# Varying a minibinder against the BRCT domain of yeast DNA ligase 4

A methionine sits midway along a helix in the BRCT domain of Saccharomyces cerevisiae DNA ligase 4, with hydrophobic side chains beside it and charged ones close by. This surface was the target for an 89-residue minibinder. All structures and binding changes described here were computed from modelled interfaces, not measured.

Target sequence: FPLFLFSNRIAYVPRRKISTEDDIIEMKIKLFGGKITDQQSLCNLIIIPYTDPILRKDCMNEVHEKIKEQIKASDTIPKIARVVAPEWVDHSINENCQVPEEDFPV

Starting binder sequence: SAELEELKDILKQFEALYNYIEKLYKEGGAEKLSEEDAQKVRDALIKEGFSVALEVFEKMHDNDTESALRIAKELINLFSQLVKKAESQ

Predicted complex (target, then binder):
Amino acid sequence: FPLFLFSNRIAYVPRRKISTEDDIIEMKIKLFGGKITDQQSLCNLIIIPYTDPILRKDCMNEVHEKIKEQIKASDTIPKIARVVAPEWVDHSINENCQVPEEDFPV
Amino acid sequence: SAELEELKDILKQFEALYNYIEKLYKEGGAEKLSEEDAQKVRDALIKEGFSVALEVFEKMHDNDTESALRIAKELINLFSQLVKKAESQ
Repeated sequence: FPLFLFSNRIAYVPRRKISTEDDIIEMKIKLFGGKITDQQSLCNLIIIPYTDPILRKDCMNEVHEKIKEQIKASDTIPKIARVVAPEWVDHSINENCQVPEEDFPV
Repeated sequence: SAELEELKDILKQFEALYNYIEKLYKEGGAEKLSEEDAQKVRDALIKEGFSVALEVFEKMHDNDTESALRIAKELINLFSQLVKKAESQ
């Protein structure tokens, strides 16, 4: 059983409102050994929860603006979290291994 | 195998969770579970030793009842697929 599938991941799921889609994505990460943070600066994985293209694009813009702020506030280049579509989670579970993030762009 | 039996056990727990919430919803129709009804679900899960379902319930019980049922159903579907895959191997 892949209880440790995501044991190396600290995921951030950006949200505007409480939503069922956000809840199940986070539950899947936790059920398979991952951690969830509400702070984008602490994560190594960002999962964009929206299926609607407009909401996805707006969410991505906000993620990128926070990265720019982090770069401005730091004398060092921060470690950049990987950004994936939510299907990455389901495919990784089905394969019982983390599949390539580049196959699941936002 | 031990892995298959664990997957089947987790699936059973999510099916129980779904059924407990659905029964209370059918009986009361409330948009959200009251604290009294939430405690009934917790007590049932604790009595059965369904610790995975209990942890999931603690994360979702503040959602509206229809959303809680949809979340539980998606977890059932996910683990049903995992069980099928494990049985075919």

In the starting model, the binder's V56, K59, M60 and I71 surrounded that methionine, target M27. Binder helix 1 lay against target F1 and L31, while helix 4 ran from target T20 to F32, I93 and N94. Each mutant was compared with the working design, the best sequence up to that point. Below, residues belong to the binder unless marked as the target's.

## I10R

Scoring I10R suggested poorer binding to the target. In helix 1, I10 had only grazed target F1, and the arginine merely brushed target L3 and L31. The binder shifted, bringing V52 against target M27 and L31 and giving K59 a salt bridge to target D23. Those gains apparently did not repay the cost of placing a charge beside leucines, and I10 stayed.

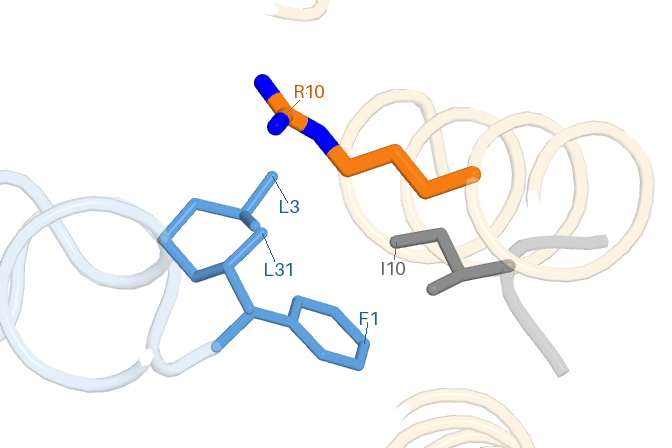
I10R is shown with target F1, L3 and L31, with the old side chain in gray, the new one in orange and target residues in blue. Throughout, dashed lines are the polar contacts of just the one model drawn; the discussion ignores those that don't recur across predictions.

## F79Q

The F79Q mutant was predicted to bind far less strongly. F79, in helix 4, had rested against target F32, and with glutamine there the binder could not be placed reliably. A polar amide is probably a poor replacement for a broad ring on so hydrophobic a surface.

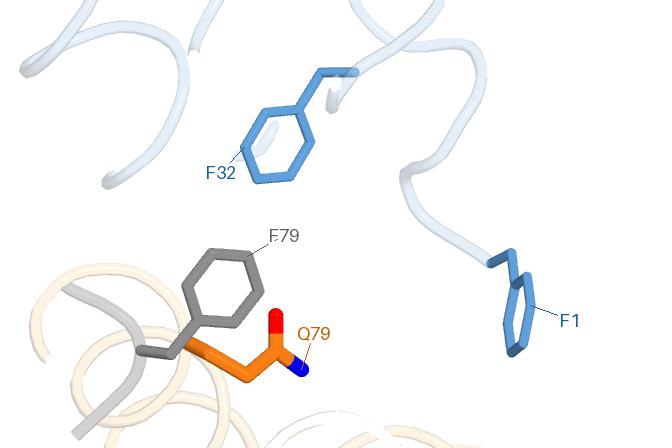
F79Q is shown with target F1 and F32.

## E6A and L75F

The binder bearing E6A and L75F was expected to stick far worse than the working design. E6 in helix 1 had touched target F1, and L75 in helix 4 had met target I24. The mutant gave no dependable bound structure. The larger ring may have crowded the interface, but the effects of the two substitutions could not be separated.

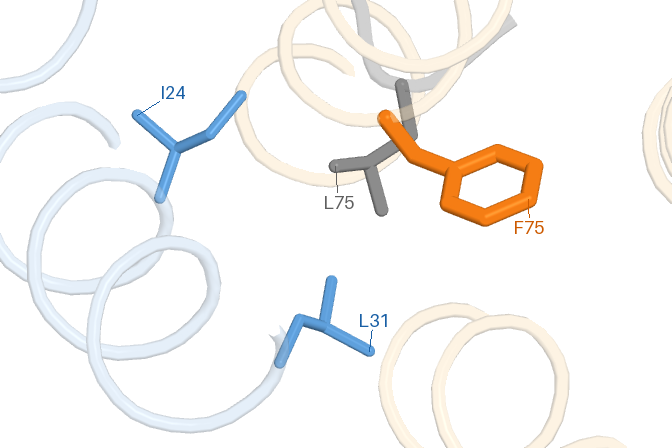
L75F is laid onto the earlier design's pose, beside target I24 and L31.

## R70K

Computed affinity following R70K turned out about the same. R70, in helix 4, had leaned on target T20 and hydrogen-bonded to it, whereas lysine found no lasting partner. Meanwhile L75 gained contact with target L31. Either the arginine's bond was worth little or the new packing offset its loss. The working design kept R70.

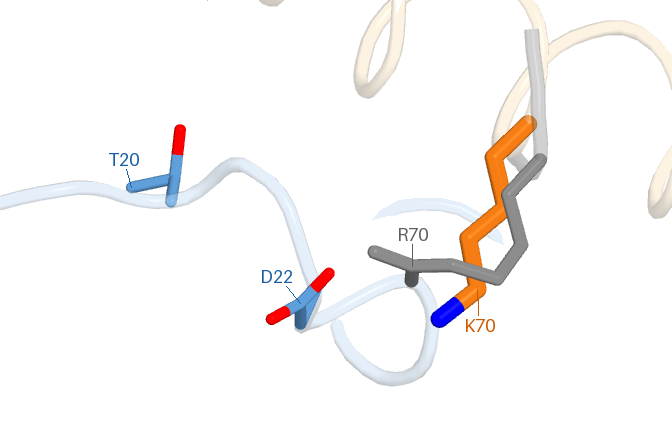
R70K is shown with target T20 and D22.

## L7H and E74Q

The prediction was that L7H with E74Q greatly weakened binding. L7 in helix 1 had lain against target F1, and E74 in helix 4 against target I24. No trustworthy arrangement emerged for the mutant. Histidine made one position more polar and glutamine removed a charge from the other, and either could have been responsible.

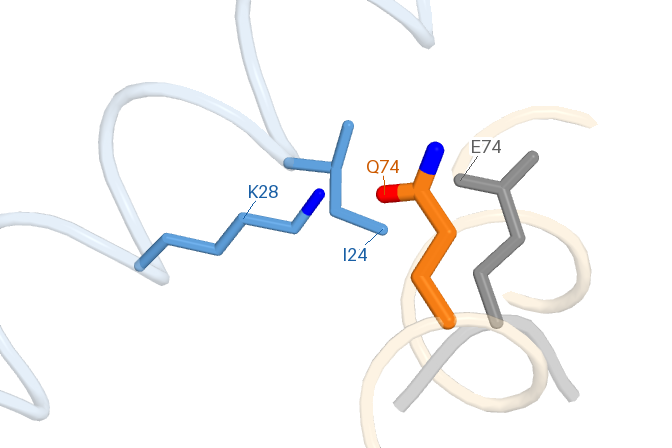
E74Q is overlaid on the earlier design's pose, with target I24 and K28.

## E74D

The modelled complex with the E74D mutant held together far less tightly than with the working design. Aspartate kept the charge but shortened the side chain by one methylene, and the binder no longer had a well-defined placement. This suggested that length mattered, perhaps because glutamate's carbon stem supplied the contact with target I24. Charged residues can pack as well as pair.

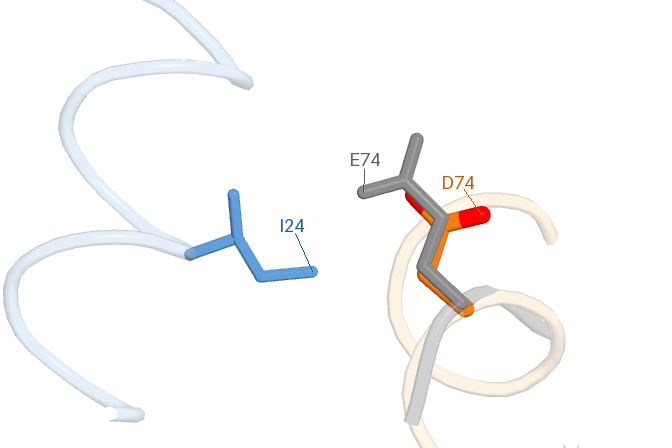
E74D is shown next to target I24.

## F14Y and M60Q

Scoring F14Y with M60Q suggested much poorer binding. F14 in helix 1 had contacted target L31, and the loop residue M60 had contacted target M27. How the mutant would sit remained uncertain. Both substitutions put polar groups at hydrophobic contacts, where shedding water is costly, but neither could be blamed alone.

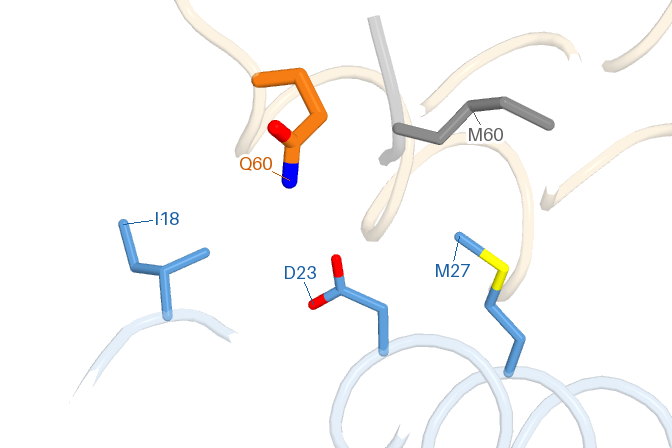
M60Q is laid onto the earlier design's pose, near target I18, D23 and M27.

## V56L and M60W

The mutant with V56L and M60W was predicted to bind less strongly. V56 in helix 3 had reached both target M27 and L31, but leucine retained only the methionine. Tryptophan at position 60 gave up target M27 and just skimmed target T20. Both side chains grew yet lost contacts, which suggested that shape counted for more than bulk.

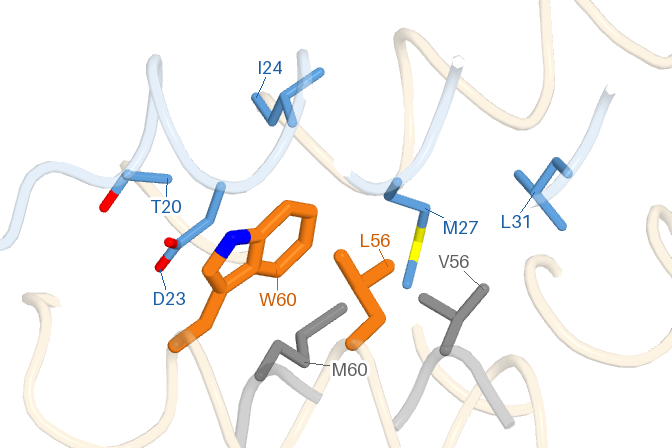
V56L and M60W are shown with target T20, D23, I24, M27 and L31.

## L75P

The binder bearing L75P was expected to hold the target far worse than the working design. Leucine had met target I24, while the proline mutant produced no convincing complex. Proline lacks the backbone NH that helical hydrogen bonding requires, so it may have distorted helix 4, which carried much of the interface.

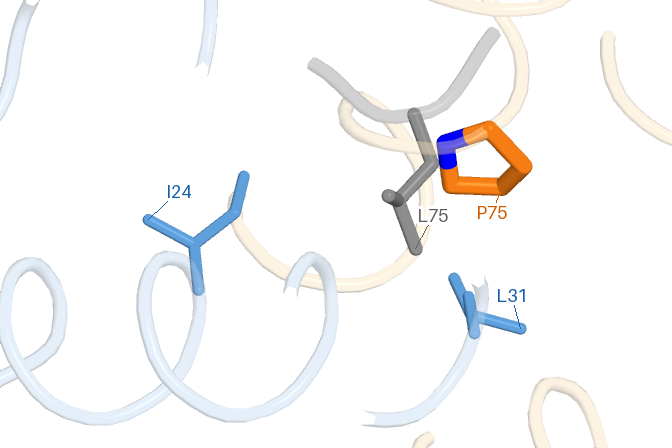
L75P is superimposed on the earlier design's pose, with target I24 and L31.

## V52L and S67D

Predicted affinity following V52L and S67D came out far lower. V52 in helix 3 had made only glancing contact with target L31, as had S67 in helix 4 with target T20. The mutant could not be positioned with confidence, and such light contacts did not explain so large a loss. The starting sequence remained the working design.

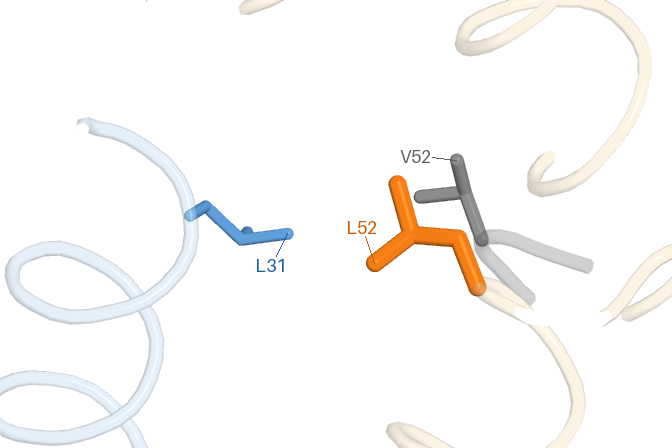
V52L is shown beside target L31.

## K59N

The prediction was that K59N strengthened binding. K59, in helix 3, had lain along target M27 and K30, holding its positive charge near that of the target's lysine. Asparagine formed a hydrogen bond to target K30 instead, plausibly turning a repulsion into an attraction. Elsewhere, the H61 backbone bonded to target D23, L75 met target L31, and L78 met target F32. This mutant became the working design.

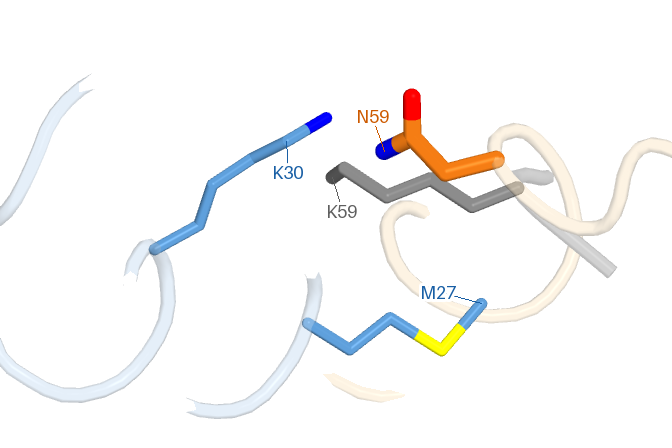
K59N is shown with target M27 and K30.

## L7Y

The modelled complex with the L7Y mutant was tighter than with the working design. Leucine had rested on target F1, whereas tyrosine settled against target L3. Around it, E3 traded contact with target F1 for a hydrogen bond to target N96, E6 met target P2, and V52 met target F1. The ring may have seated helix 1 better against the target's N-terminal loop, outweighing the loss of the H61 backbone bond to target D23 and the L78 contact with target F32. L7Y was carried forward.

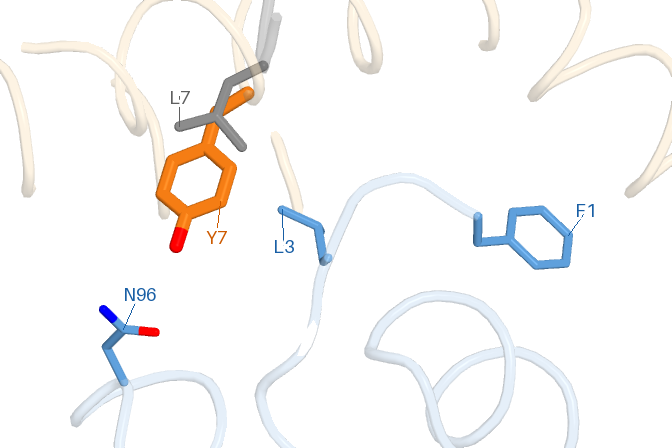
L7Y is shown with target F1, L3 and N96.

## E6A and R70Y

Scoring E6A with R70Y suggested better binding. Alanine preserved the contact that E6 had made with target P2. R70 had by now formed a salt bridge with target E21 while touching target T20. Tyrosine hydrogen-bonded to target E21 and laid its ring against both that residue and target I24, a plausible fit where polar and hydrophobic surfaces meet.

The H61 backbone bond returned and F79 reached target L31, although V56 left target F1 and S67 lost a hydrogen bond to target T20. Both substitutions were kept, and the credit belonged to the pair.

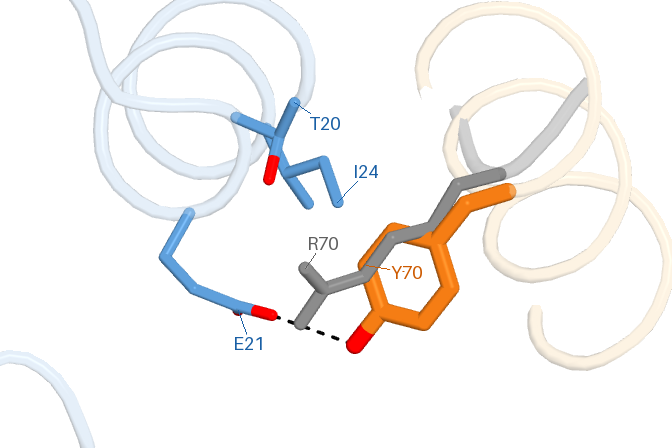
R70Y is shown with target T20, E21 and I24.

## E3M

The E3M mutant was predicted to bind about as strongly as the working design. Near the start of helix 1, glutamate and methionine each only brushed target N96 in this comparison. Indifference to such different chemistry suggested a peripheral position, and E3 stayed.

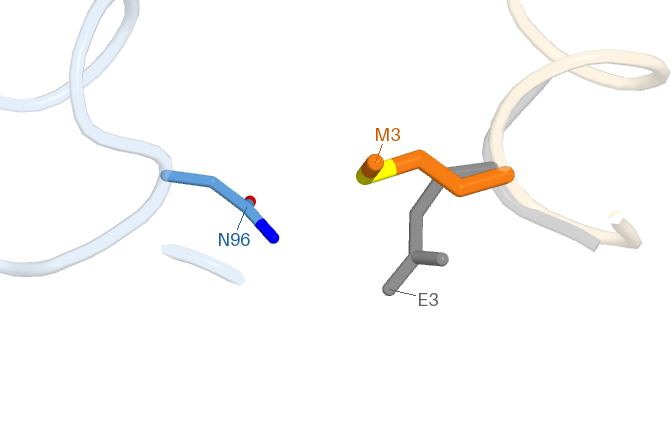
E3M is shown beside target N96.

## V52I

The binder bearing V52I was expected to stick about as well as the working design. Isoleucine kept valine's contact with target F1 and also reached target P2. Extra packing at the end of the target chain apparently added little, so the substitution was not adopted.

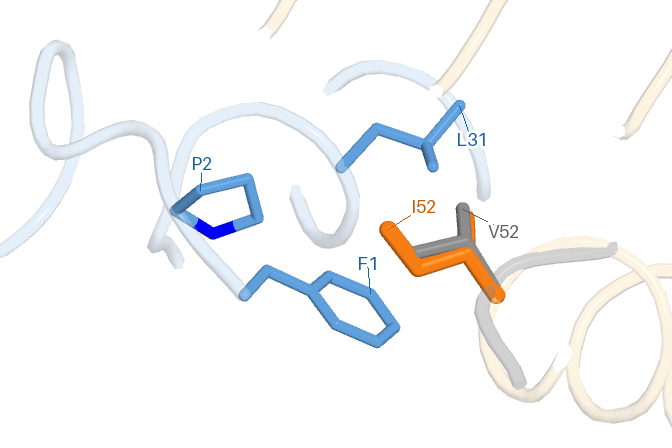
V52I is shown with target F1, P2 and L31.

## F50H and H61S

Computed affinity following F50H and H61S turned out higher. Both positions lay in loops, and neither residue at position 50 touched the target consistently. H61 had pressed against target I18 and D23, bonding to the aspartate through side chain and backbone. Serine kept those hydrogen bonds and added others to target R15 and the backbone of target S19, while F79 lost a contact with target L3.

A small hydroxyl seemed well suited to this polar corner, although H61S was never tested alone and F50H could have acted indirectly. Both entered the working design.

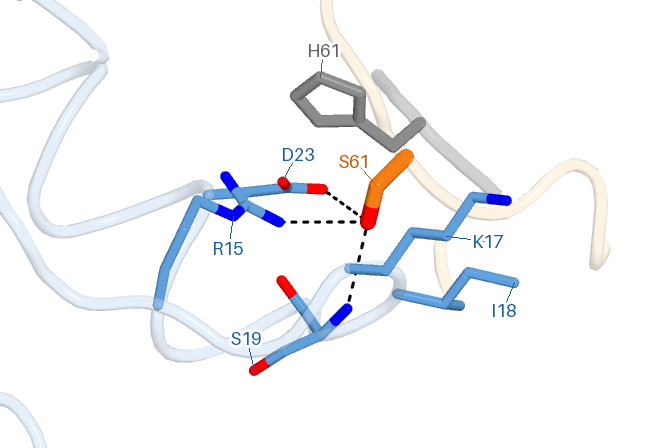
H61S is shown with target R15, K17, I18, S19 and D23.

## E3K and F79K

The prediction was that E3K with F79K sharply weakened binding. In the working design, E3 hydrogen-bonded to target N96 and F79 lay against target L31 and F32. The mutant had no reliable binding position. Given the F79Q result, losing the ring was the likelier cause, though E3K may have contributed.

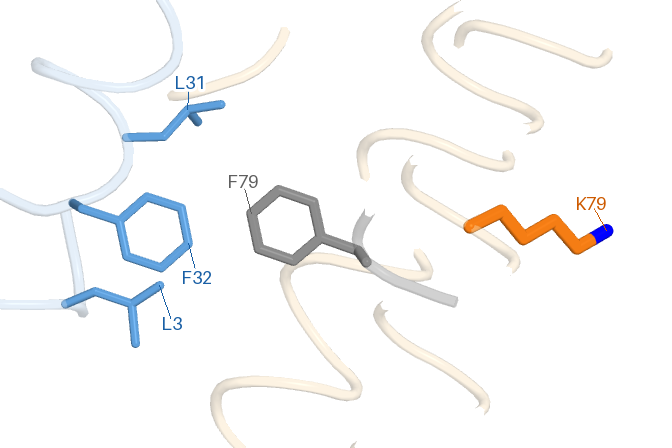
F79K is laid onto the earlier design's pose, near target L3, L31 and F32.

## S61P

The modelled complex with the S61P mutant was looser than with the working design. Proline touched target D23 but made none of serine's hydrogen bonds to target R15, S19 and D23. D62 also lost contact with target I18, while F79 regained target L3. Because proline has neither a hydroxyl nor a backbone NH, the result supported a role for that network, though a stiffer loop could also have mattered. S61 stayed.

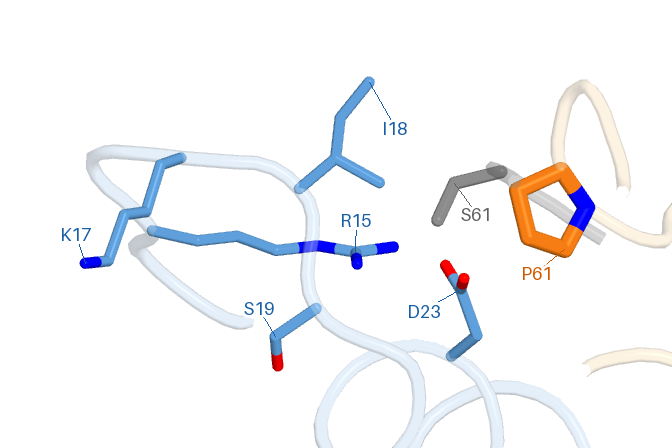
S61P is shown with target R15, K17, I18, S19 and D23.

## L75S

Scoring L75S suggested poorer binding. By this stage L75 only grazed target L31, and serine only grazed target M27. However, I71 came away from target M27 and S61 lost its bond to the target S19 backbone. New contacts, from S61 to target I18 and from S67 and Y70 to target T20, apparently did not compensate. Leucine may have supported helix 4 and positioned its neighbours, and it was retained.

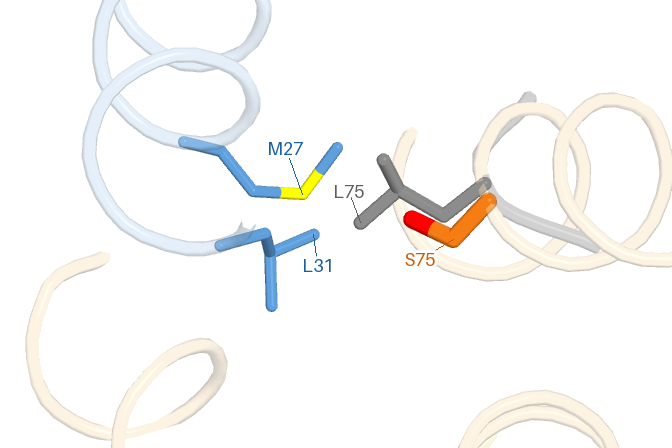
L75S is shown with target M27 and L31.

## The final design

The best sequence overall was: SAELEAYKDILKQFEALYNYIEKLYKEGGAEKLSEEDAQKVRDALIKEGHSVALEVFENMSDNDTESALYIAKELINLFSQLVKKAESQ

It carried E6A, L7Y, F50H, K59N, H61S and R70Y. Its interface was modelled with confidence, and its predicted binding was far better than that of the starting design.

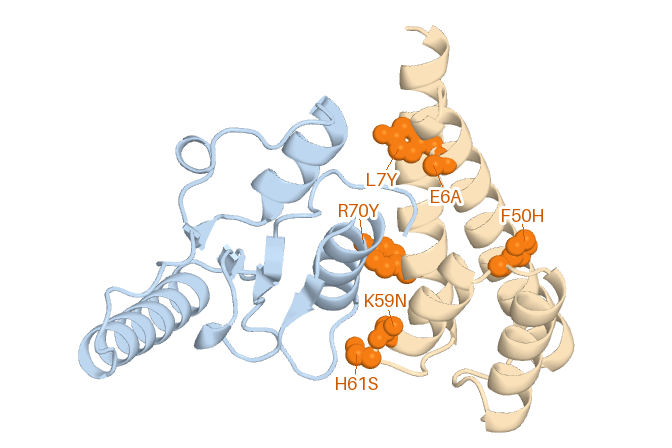
The whole final complex is shown with the target in pale blue, the binder in pale orange and the side chains that differ from the start as orange spheres.

## What this target wants from a binder

The predictions favored a hydrophobic centre, with V56 and I71 on target M27, F14 and F79 on target L31, and F79 and L82 on target F32. They also favored leucine at position 75 and the full length of E74 beside target I24. Against target P2 and L3, the preferred set was A6, Y7 and I10, while positions 3 and 52 each tolerated an alternative.

Around the rim, the predictions favored neutral side chains that form hydrogen bonds. Serine at 61 engaged target R15, S19 and D23, and tyrosine at 70 spanned target E21 and I24, although each arrived with a second substitution. Asparagine was preferred to lysine at 59, near target K30. Its hydrogen bond was not among the final contacts, so relief of repulsion may have been the lasting benefit.

The predictions argued against polar or charged residues at 79, arginine at 10, aspartate at 74, serine at 75, proline at 61 or 75, and enlarging positions 56 and 60 together.